# Fitting a nanobody to an actinoporin-like protein

This site on an actinoporin-like protein from teleost fish posed a problem of mixed chemistry. Aromatic rings and aliphatic side chains offered surface to bury, but they lay among charged residues and loop backbone that needed water or polar partners.

Target sequence: MCAFEGGSHNCCNMTESAEAVAAGIDRKRSVTIEISNVTNSYCLINPRVYLENGETYNPPQPTVRPLKTEVCTFTKSKGKATGSIGVLTYDLFERSQNGHIESLAIMFSVPWDYNLYKNWFAVGIYKKGRNCDKDLYKEMYYEKKQQEHGFVREEATGSGINYVGNCLDIKATMCPMENSIMKVEVWDKLFTPMGQQHC

Starting nanobody: QVQLVESGGGSVQAGGSLRLSCAASGVTSSIAAMGWFRQAPGKQREFVAAINLPVDGTYYADSVKGRFTITRDNAKNTMYLQMDSLKPEDTAVYYCNAHRSPGSPDADSYWGQGTQVTVSS

Modelled complex:
């Protein structure tokens, strides 16, 4: 979806917007994740998925190149009263260094029972070697000391969250709907504090 | 494997207060959310309030917002519902509920036997 600001607008180069994809989902619980790589320096590669509940409907693209936007979708399990809950990770491959030492992690939780639960999401950056598994999901959903564990978590209300990393910032929103849409942006640092040697 | 016991119900005049308790026992480490529901005679059971992980978020039905407060004492595995400014419309059997996981079906849900709350005008 292109942004509109008082007579100006920027169009995204995408096959299909997250809104259009979400509108076509014929399941009662889903999350469509739009991932925008707003860096010049990094490729997002080697996607990994852990699902606590639900299944992959449209898988993550193998790569998200600089200045590109890609979309994936996870849904409830077919024929079962489940939510759409899990973690998606991408390795952060720094093009100038021809390697990576960190991974982007995205946790999503679209529950089945809205009387007791709400939509929640989290984003963070983890060092290489952290597995995309049940332990990572449990940390990003349950751990209360977010700063010590390298993520930011909020209830999905449509308001934005910002994870401030050493070399990258991660900005995200998620809506409270049962067929939810999450938007995640990866940004180069706008300011590097004096005295830092790496980045 | 989780047992829930409600207490604190009773009769009170309109405008009064009551505090309900729900003590959980058994395999309580697996509980992700707890809540209160109520059922008046001849009506369907309705949601009242919930407290859940990840940050013990609290949620309320519109009809009780500003009057009821849900809290949880994790050390005692006990949930409380403070009910202030009670109205005759709050008269019902109040049920405690516990649930293991946000994505799981209703089979991971546990219910207490209920406690009667009666508010007279």
């Amino acid at each position: 979806m292109c942004a509109f600001e008082g007579g100006s607008h920027n169009c995204c180069n995408m096959t299909e917007s997250a809104e259009a994809v979400a509108a076509g989902i014929d399941r009662k619980r889903s999350v469509t994740i739009e991932i925008s790589n707003v860096t010049n320096s990094y490729c997002l590669i080697n996607p990994r998925v852990y699902l606590e509940n639900g299944e992959t409907y449209n898988p993550p693209q193998p790569t998200v190149r600089p200045l590109k936007t890609e979309v994936c979708t996870f849904t409830k399990s077919k024929g079962k009263a489940t939510g759409s809950i899990g973690v998606l990770t991408y390795d952060l491959f720094e093009r100038s260094q021809n390697g990576h030492i960190e991974s982007l992690a995205i946790m999503f939780s679209v529950p089945w029972d809205y009387n007791l639960y709400k939509n929640w999401f989290a984003v963070g950056i983890y060092k290489k070697g952290r597995n995309c598994d049940k332990d990572l999901y449990k940390e990003m959903y349950y751990e209360k000391k977010q700063q010590e564990h390298g993520f930011v978590r909020e209830e999905a209300t449509g308001s934005g969250i910002n994870y401030v990393g050493n070399c990258l910032d991660i900005k995200a929103t998620m809506c409270p709907m049962e067929n939810s849409i999450m938007k995640v942006e990866v940004w180069d640092k706008l300011f590097t504090p004096m005295g830092q040697q790496h980045c | 494997q989780v047992q829930l016991v409600e207490s604190g119900g009773g009769s009170v005049q309109a405008g009064g207060s009551l505090r309900l308790s729900c003590a959980a026992s058994g395999v309580t480490s697996s509980i992700a959310a707890m809540g209160w529901f109520r059922q008046a005679p001849g009506k369907q059971r309705e949601f009242v309030a919930a407290i859940n992980l990840p940050v013990d978020g609290t949620y309320y039905a519109d009809s009780v917002k500003g009057r009821f407060t849900i809290t949880r004492d994790n050390a005692k595995n006990t949930m409380y519902l403070q009910m202030d400014s009670l109205k005759p419309e709050d008269t019902a059997v109040y049920y405690c509920n516990a649930h293991r996981s946000p994505g799981s079906p209703d089979a991971d849900s546990y219910w207490g036997q209920g406690t009667q709350v009666t508010v007279s005008s």

All structures and binding effects here came from computation rather than experiment. Residues are numbered sequentially along each chain, not by an antibody scheme.

At the start, the binder's framework residues F37 and F47 rested against target N115, and CDR1 met target Y117. CDR2 covered target L116, K118, W120, Y141 and Y142, while CDR3 reached from target Y117 to the backbone of G83 and W112. Each candidate was built on and compared with the incumbent, the best design so far.

## V55W, S101D and G103F

V55W, S101D and G103F greatly weakened predicted binding. Binder V55 had touched target W120, S101 had made a backbone hydrogen bond to target Y117, and G103 had paired with the backbone of target G83. The added rings may have crowded the site, but no reliable complex emerged to show it.

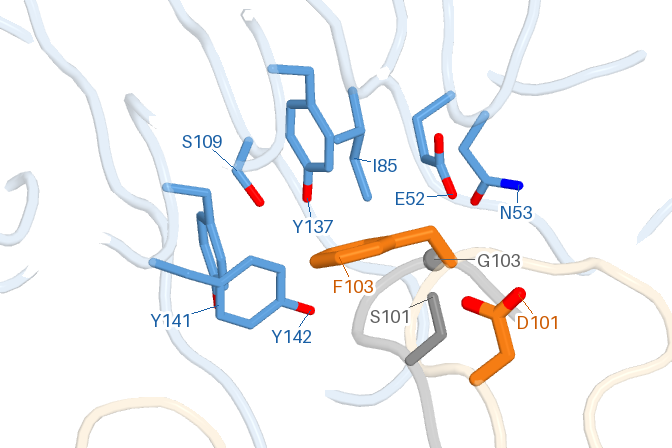
G103F and S101D, with old side chains gray, new ones orange and target residues, including E52, N53 and I85, blue. Only one of the repeated predictions is pictured each time, with dashes for its possible hydrogen bonds; the text counts only contacts that most of the models share.

## A33L, N52E, N97T and S101D

With A33L, N52E, N97T and S101D on the binder, modelled binding fell far below the incumbent's. A33 in CDR1 had sat against target Y117, where leucine may have lacked room, while both asparagines had only grazed target L116. The new binding geometry was uncertain.

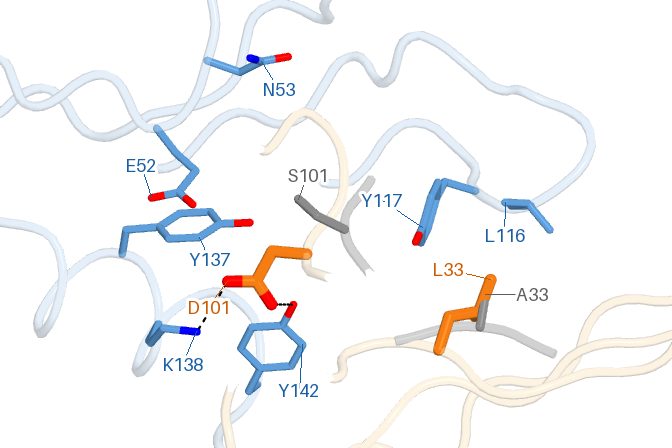
S101D and A33L with target E52, L116 and Y117.

## A33M, L53V and Y59N

The model said A33M, L53V and Y59N severely weakened the interface, and it gave no dependable pose. Methionine added bulk beside target Y117, and asparagine removed the CDR2 ring that had lain against target K118. Either could have hurt. Binder L53 had scarcely reached the target.

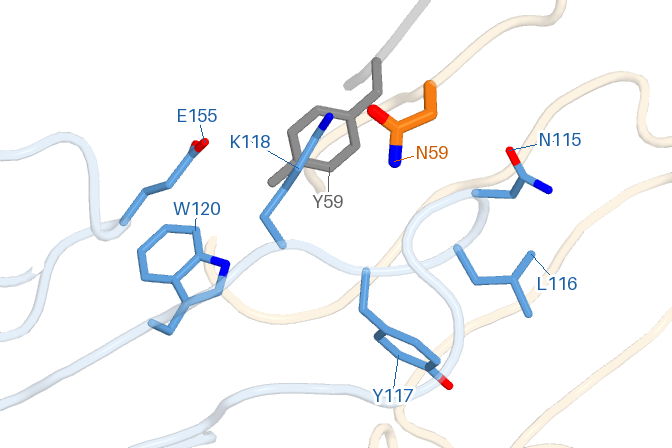
Y59N with target L116, K118 and W120.

## Y59L, S101F and P105G

Predicted affinity after Y59L, S101F and P105G stood far below the incumbent's. The binder again gave up its ring beside target K118, while CDR3 gained bulk near target Y117 and flexibility near A81. With no trustworthy structure, the cause stayed open.

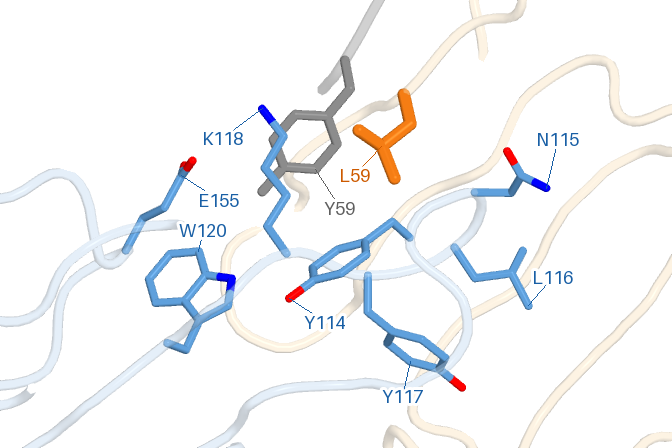
Y59L with target Y114, K118 and W120.

## D56G, H99D, R100T and P105A

The computed affinity conferred by D56G, H99D, R100T and P105A exceeded the incumbent's. In CDR3, P105 had only brushed target A81, whereas alanine packed against it and formed a backbone-to-backbone hydrogen bond. Unlike proline, alanine has an amide hydrogen to donate and a less restricted backbone, which may explain the closer fit.

Binder D99 kept histidine's packing against target L116 and Y117 and its hydrogen bond to Y117, while T100 stayed peripheral. G56 surrendered a salt bridge with target K144, and binder Y59 gained contact with target L116. No substitution could be credited alone, and all four passed into the new incumbent.

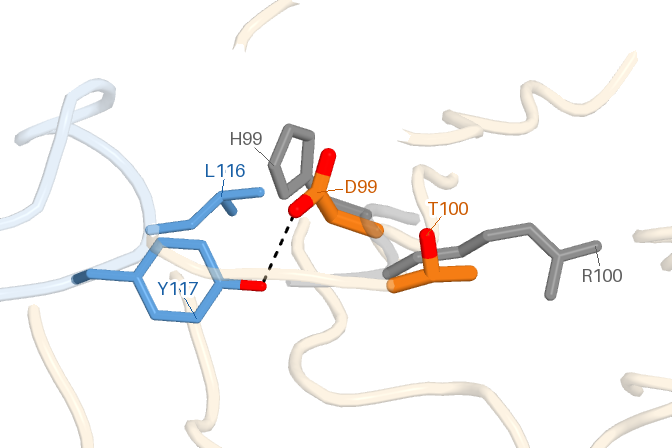
H99D and R100T with target L116 and Y117.

## L53I, D99Y, S101G and P102V

L53I, D99Y, S101G and P102V sharply reduced predicted binding. Binder P102 had nestled among target I85, Y117 and Y141 while bonding to the backbone of W112. Valine is also nonpolar, but lacks the ring that probably shaped this loop. Tyrosine may also have overfilled position 99. No pose was convincing.

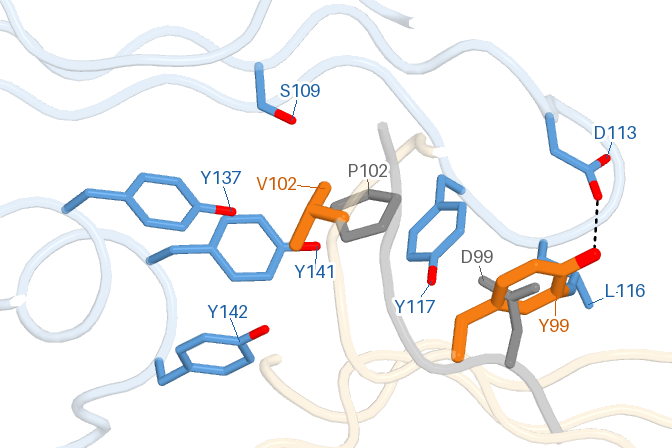
P102V and D99Y with target L116, Y117 and Y141.

## Y59G, D99K, T100S and S104H

Y59G, D99K, T100S and S104H on the binder sent modelled binding far down, leaving its placement unresolved. In the incumbent, Y59 lay against target L116 and K118 and hydrogen-bonded to W120. Glycine had no side chain for that work, and lysine possibly disturbed the bond from binder position 99 to target Y117.

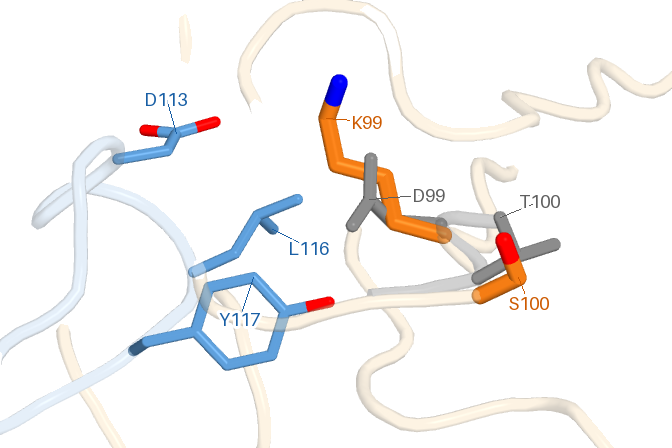
D99K and T100S with target D113, L116 and Y117.

## P54T, P102S, G103S and S104D

According to the model, P54T, P102S, G103S and S104D left a much weaker interface with no settled geometry. Polar side chains replaced prolines that had packed against target tyrosines, probably a poor exchange beside aromatic rings. Serine may also have distorted position 103, whose backbone had bonded to target N53 and G83.

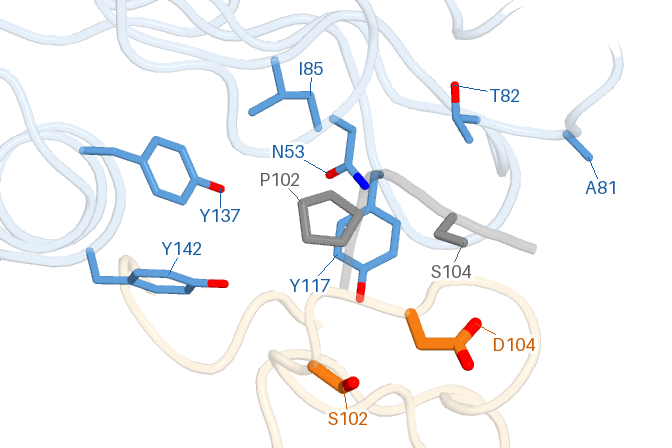
P102S and S104D laid onto the incumbent's pose, with target N53, I85 and Y117.

## A33H, N97Y and S101Y

Expected affinity after A33H, N97Y and S101Y lay far beneath the incumbent's. Each put a ring where a smaller binder residue had bordered target L116 or Y117. Crowding was a reasonable inference, although the new contacts could not be established.

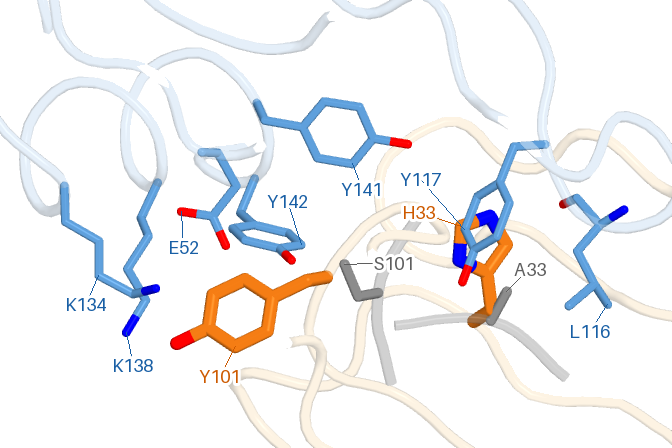
S101Y and A33H with target L116, Y117 and Y142.

## T100S, S101W, P102Y and G103K

The predicted affinity conferred by T100S, S101W, P102Y and G103K trailed the incumbent's by a wide margin. No credible complex appeared. The compact P102 and G103 had brought CDR3 within hydrogen-bonding reach of the target backbone at W112 and G83, an approach that large side chains plausibly blocked.

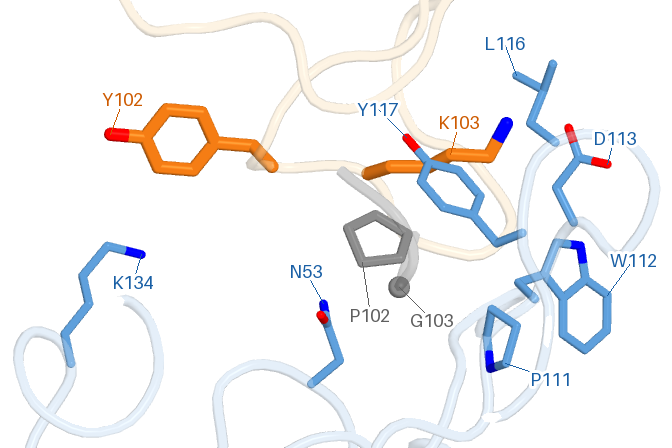
P102Y and G103K laid onto the incumbent's pose, with target N53, W112 and Y117.

## N52D, V55T and S101R

N52D, V55T and S101R greatly weakened computed binding and left the pose in doubt. In the incumbent's CDR2, N52 hydrogen-bonded to target Y141, and V55 touched target W120 and Y141. The replacements there kept similar shapes, but their charge and hydroxyl may have been costly to bury. Arginine's bulk in CDR3 was another suspect.

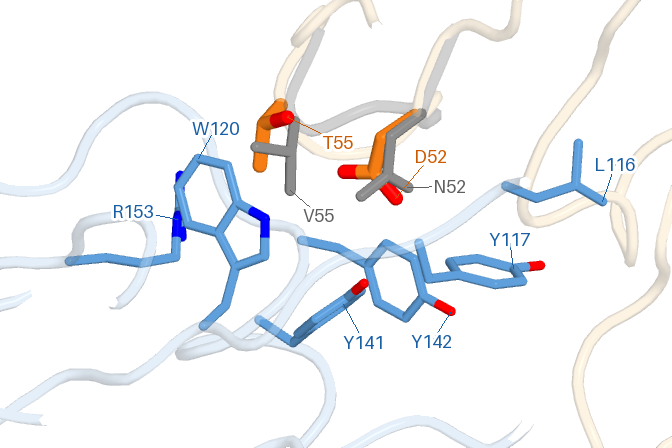
V55T and N52D laid onto the incumbent's pose, with target W120 and Y141.

## N97E, D99N and A105E

With N97E, D99N and A105E on the binder, predicted binding was roughly flat, and the incumbent stayed. N99 preserved the packing and hydrogen bond to target Y117 and added a backbone bond, suggesting that this position did not require a charge. E105 retained the contacts with target A81, as suited a largely backbone role. Binder P54 gained contact with target Y141, but E97 came near the likewise negative target D113, perhaps offsetting any gains.

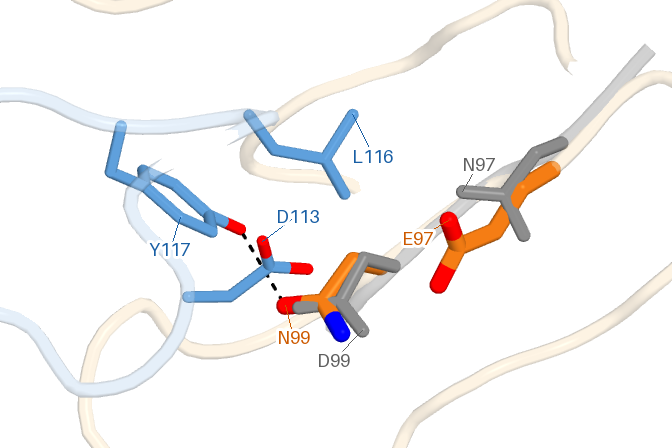
D99N and N97E with target D113, L116 and Y117.

## P54M, G103N and S104H

The model indicated that P54M, G103N and S104H badly weakened the interface, and it could not place the binder reliably. P54 had leaned on target Y142, while S104 had only skimmed the target. Glycine adopts backbone angles that most residues resist, so losing G103 may have strained the bonds to target N53 and G83.

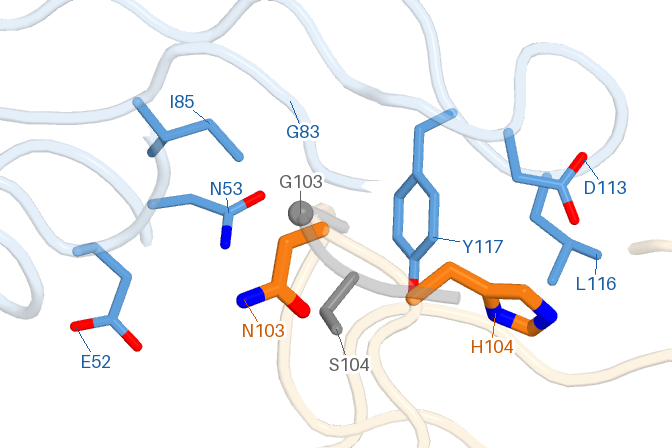
G103N and S104H with target N53, G83 and I85.

## A32I, Y59K and A105Y

Modelled affinity after A32I, Y59K and A105Y stood far below the incumbent's. Binder A32 had fitted against target Y117 and Y142, and A105 against target A81, and both grew considerably. Lysine meanwhile exchanged a ring for a positive charge near target K118. Without a clear pose, crowding and repulsion remained conjectures.

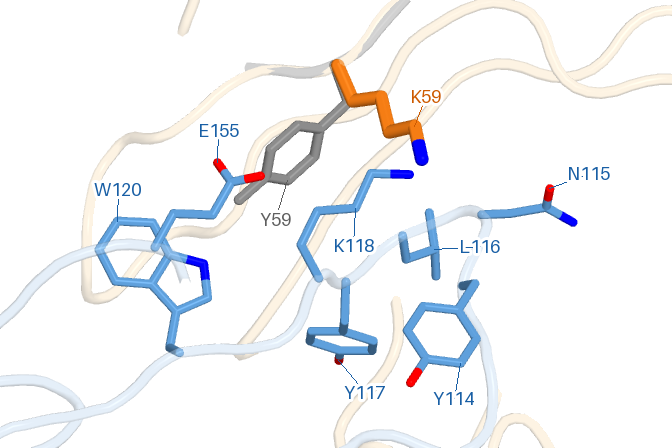
Y59K laid onto the incumbent's pose, with target L116, K118 and W120.

## N52S, S101D and S109N

The predicted affinity conferred by N52S, S101D and S109N surpassed the incumbent's. Binder N52 had hydrogen-bonded to target Y141, but the shorter serine bonded to the backbone of target L116 and packed against Y117. This may have let CDR2 settle differently: binder L53 gained a backbone bond to target Y141 and packing against Y142. Binder A33 also reached target L116. In exchange, P54 lost target Y142, and Y59 lost target L116 and its bond to W120.

Binder N109 only grazed target L116, and D101 sat near the like charge of target E52, so neither offered an obvious benefit. S101D had also appeared in much weaker candidates, illustrating how little a group's outcome says about one member. All three substitutions were carried forward.

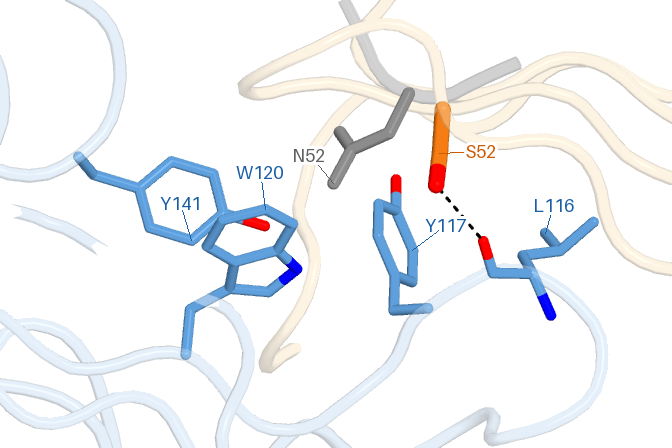
N52S with target L116, Y117, W120 and Y141.

## M34L, D99Y, T100S and S104P

M34L, D99Y, T100S and S104P steeply lowered predicted binding and yielded no reliable structure. Of the replaced residues, only D99 had made firm contact, with target L116 and Y117. Tyrosine may have been too large there, or proline may have bent CDR3 next to G103.

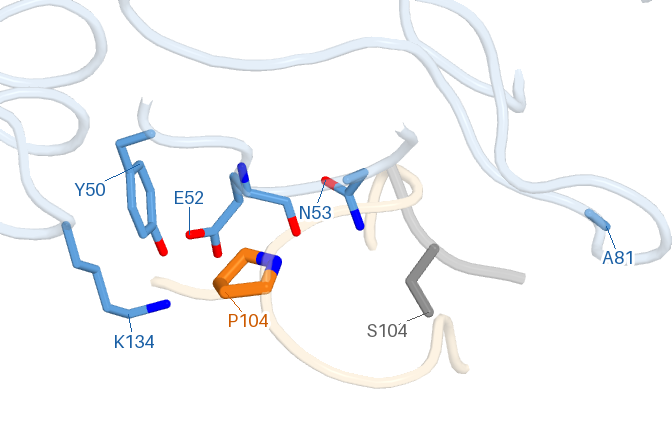
S104P laid onto the incumbent's pose, with target E52, N53 and A81.

## S52N, L53I and S104R

S52N, L53I and S104R on the binder drove computed binding far below the incumbent's. The restored asparagine lost the bond to the backbone of target L116, and I53 made no lasting contact. Binder P54 shifted from target W120, Y141 and R153 back to Y142, while binder Y59 regained its earlier contacts. Because R104 remained peripheral, the CDR2 substitutions seemed the likelier cause.

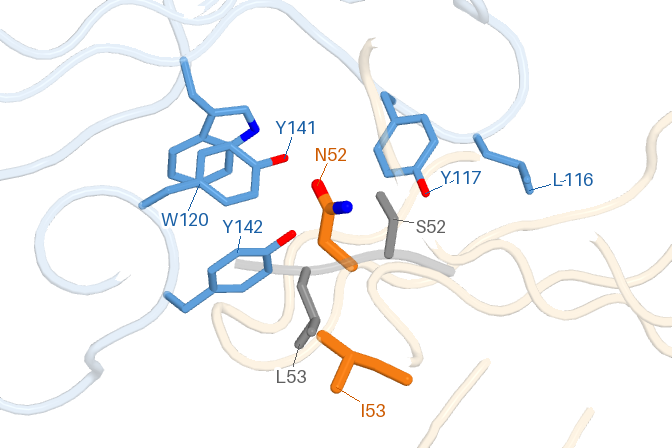
S52N and L53I with target L116, Y141 and Y142.

## The resulting design

The best design was the candidate that added N52S, S101D and S109N to D56G, H99D, R100T and P105A. It was predicted to bind far better than the start, with a confidently modelled interface.

Final nanobody: QVQLVESGGGSVQAGGSLRLSCAASGVTSSIAAMGWFRQAPGKQREFVAAISLPVGGTYYADSVKGRFTITRDNAKNTMYLQMDSLKPEDTAVYYCNADTDPGSADADNYWGQGTQVTVSS

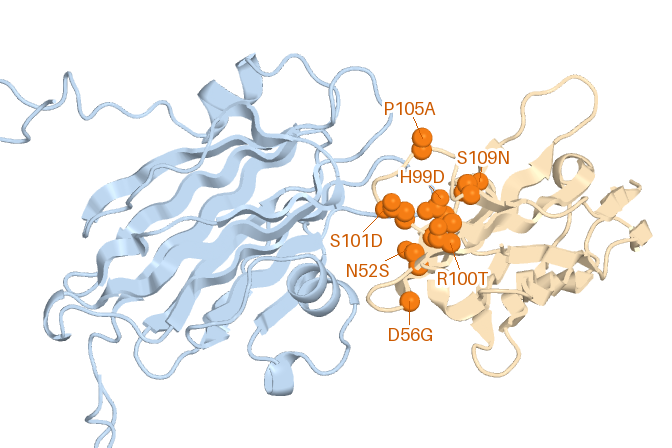
The whole final complex, with the target pale blue, the binder pale orange and side chains that differ from the start as orange spheres.

## What this target wanted from a binder

The predictions favored enclosing target L116 and Y117 with compact binder residues: alanines at 32, 33 and 50, a hydrogen-bonding serine at 52, and aspartate or asparagine at 99. Nonpolar L53, P54 and V55 covered the target's aromatic patch of W120, Y141 and Y142. Binder F37 and F47 met target N115, and Y59 laid its ring against target K118. In CDR3, backbone pairing was favored, through proline at 102, glycine at 103 and a residue such as alanine at 105.

The predictions disfavored candidates that enlarged A33, put long or bulky side chains at 99 or 101, or replaced Y59, P102, G103 or the nonpolar CDR2 stretch. Since substitutions always came in groups, each preference was an inference. Together they pointed to small side chains where the chains approached closely, nonpolar ones against the target's rings, and loop backbone free to hydrogen-bond.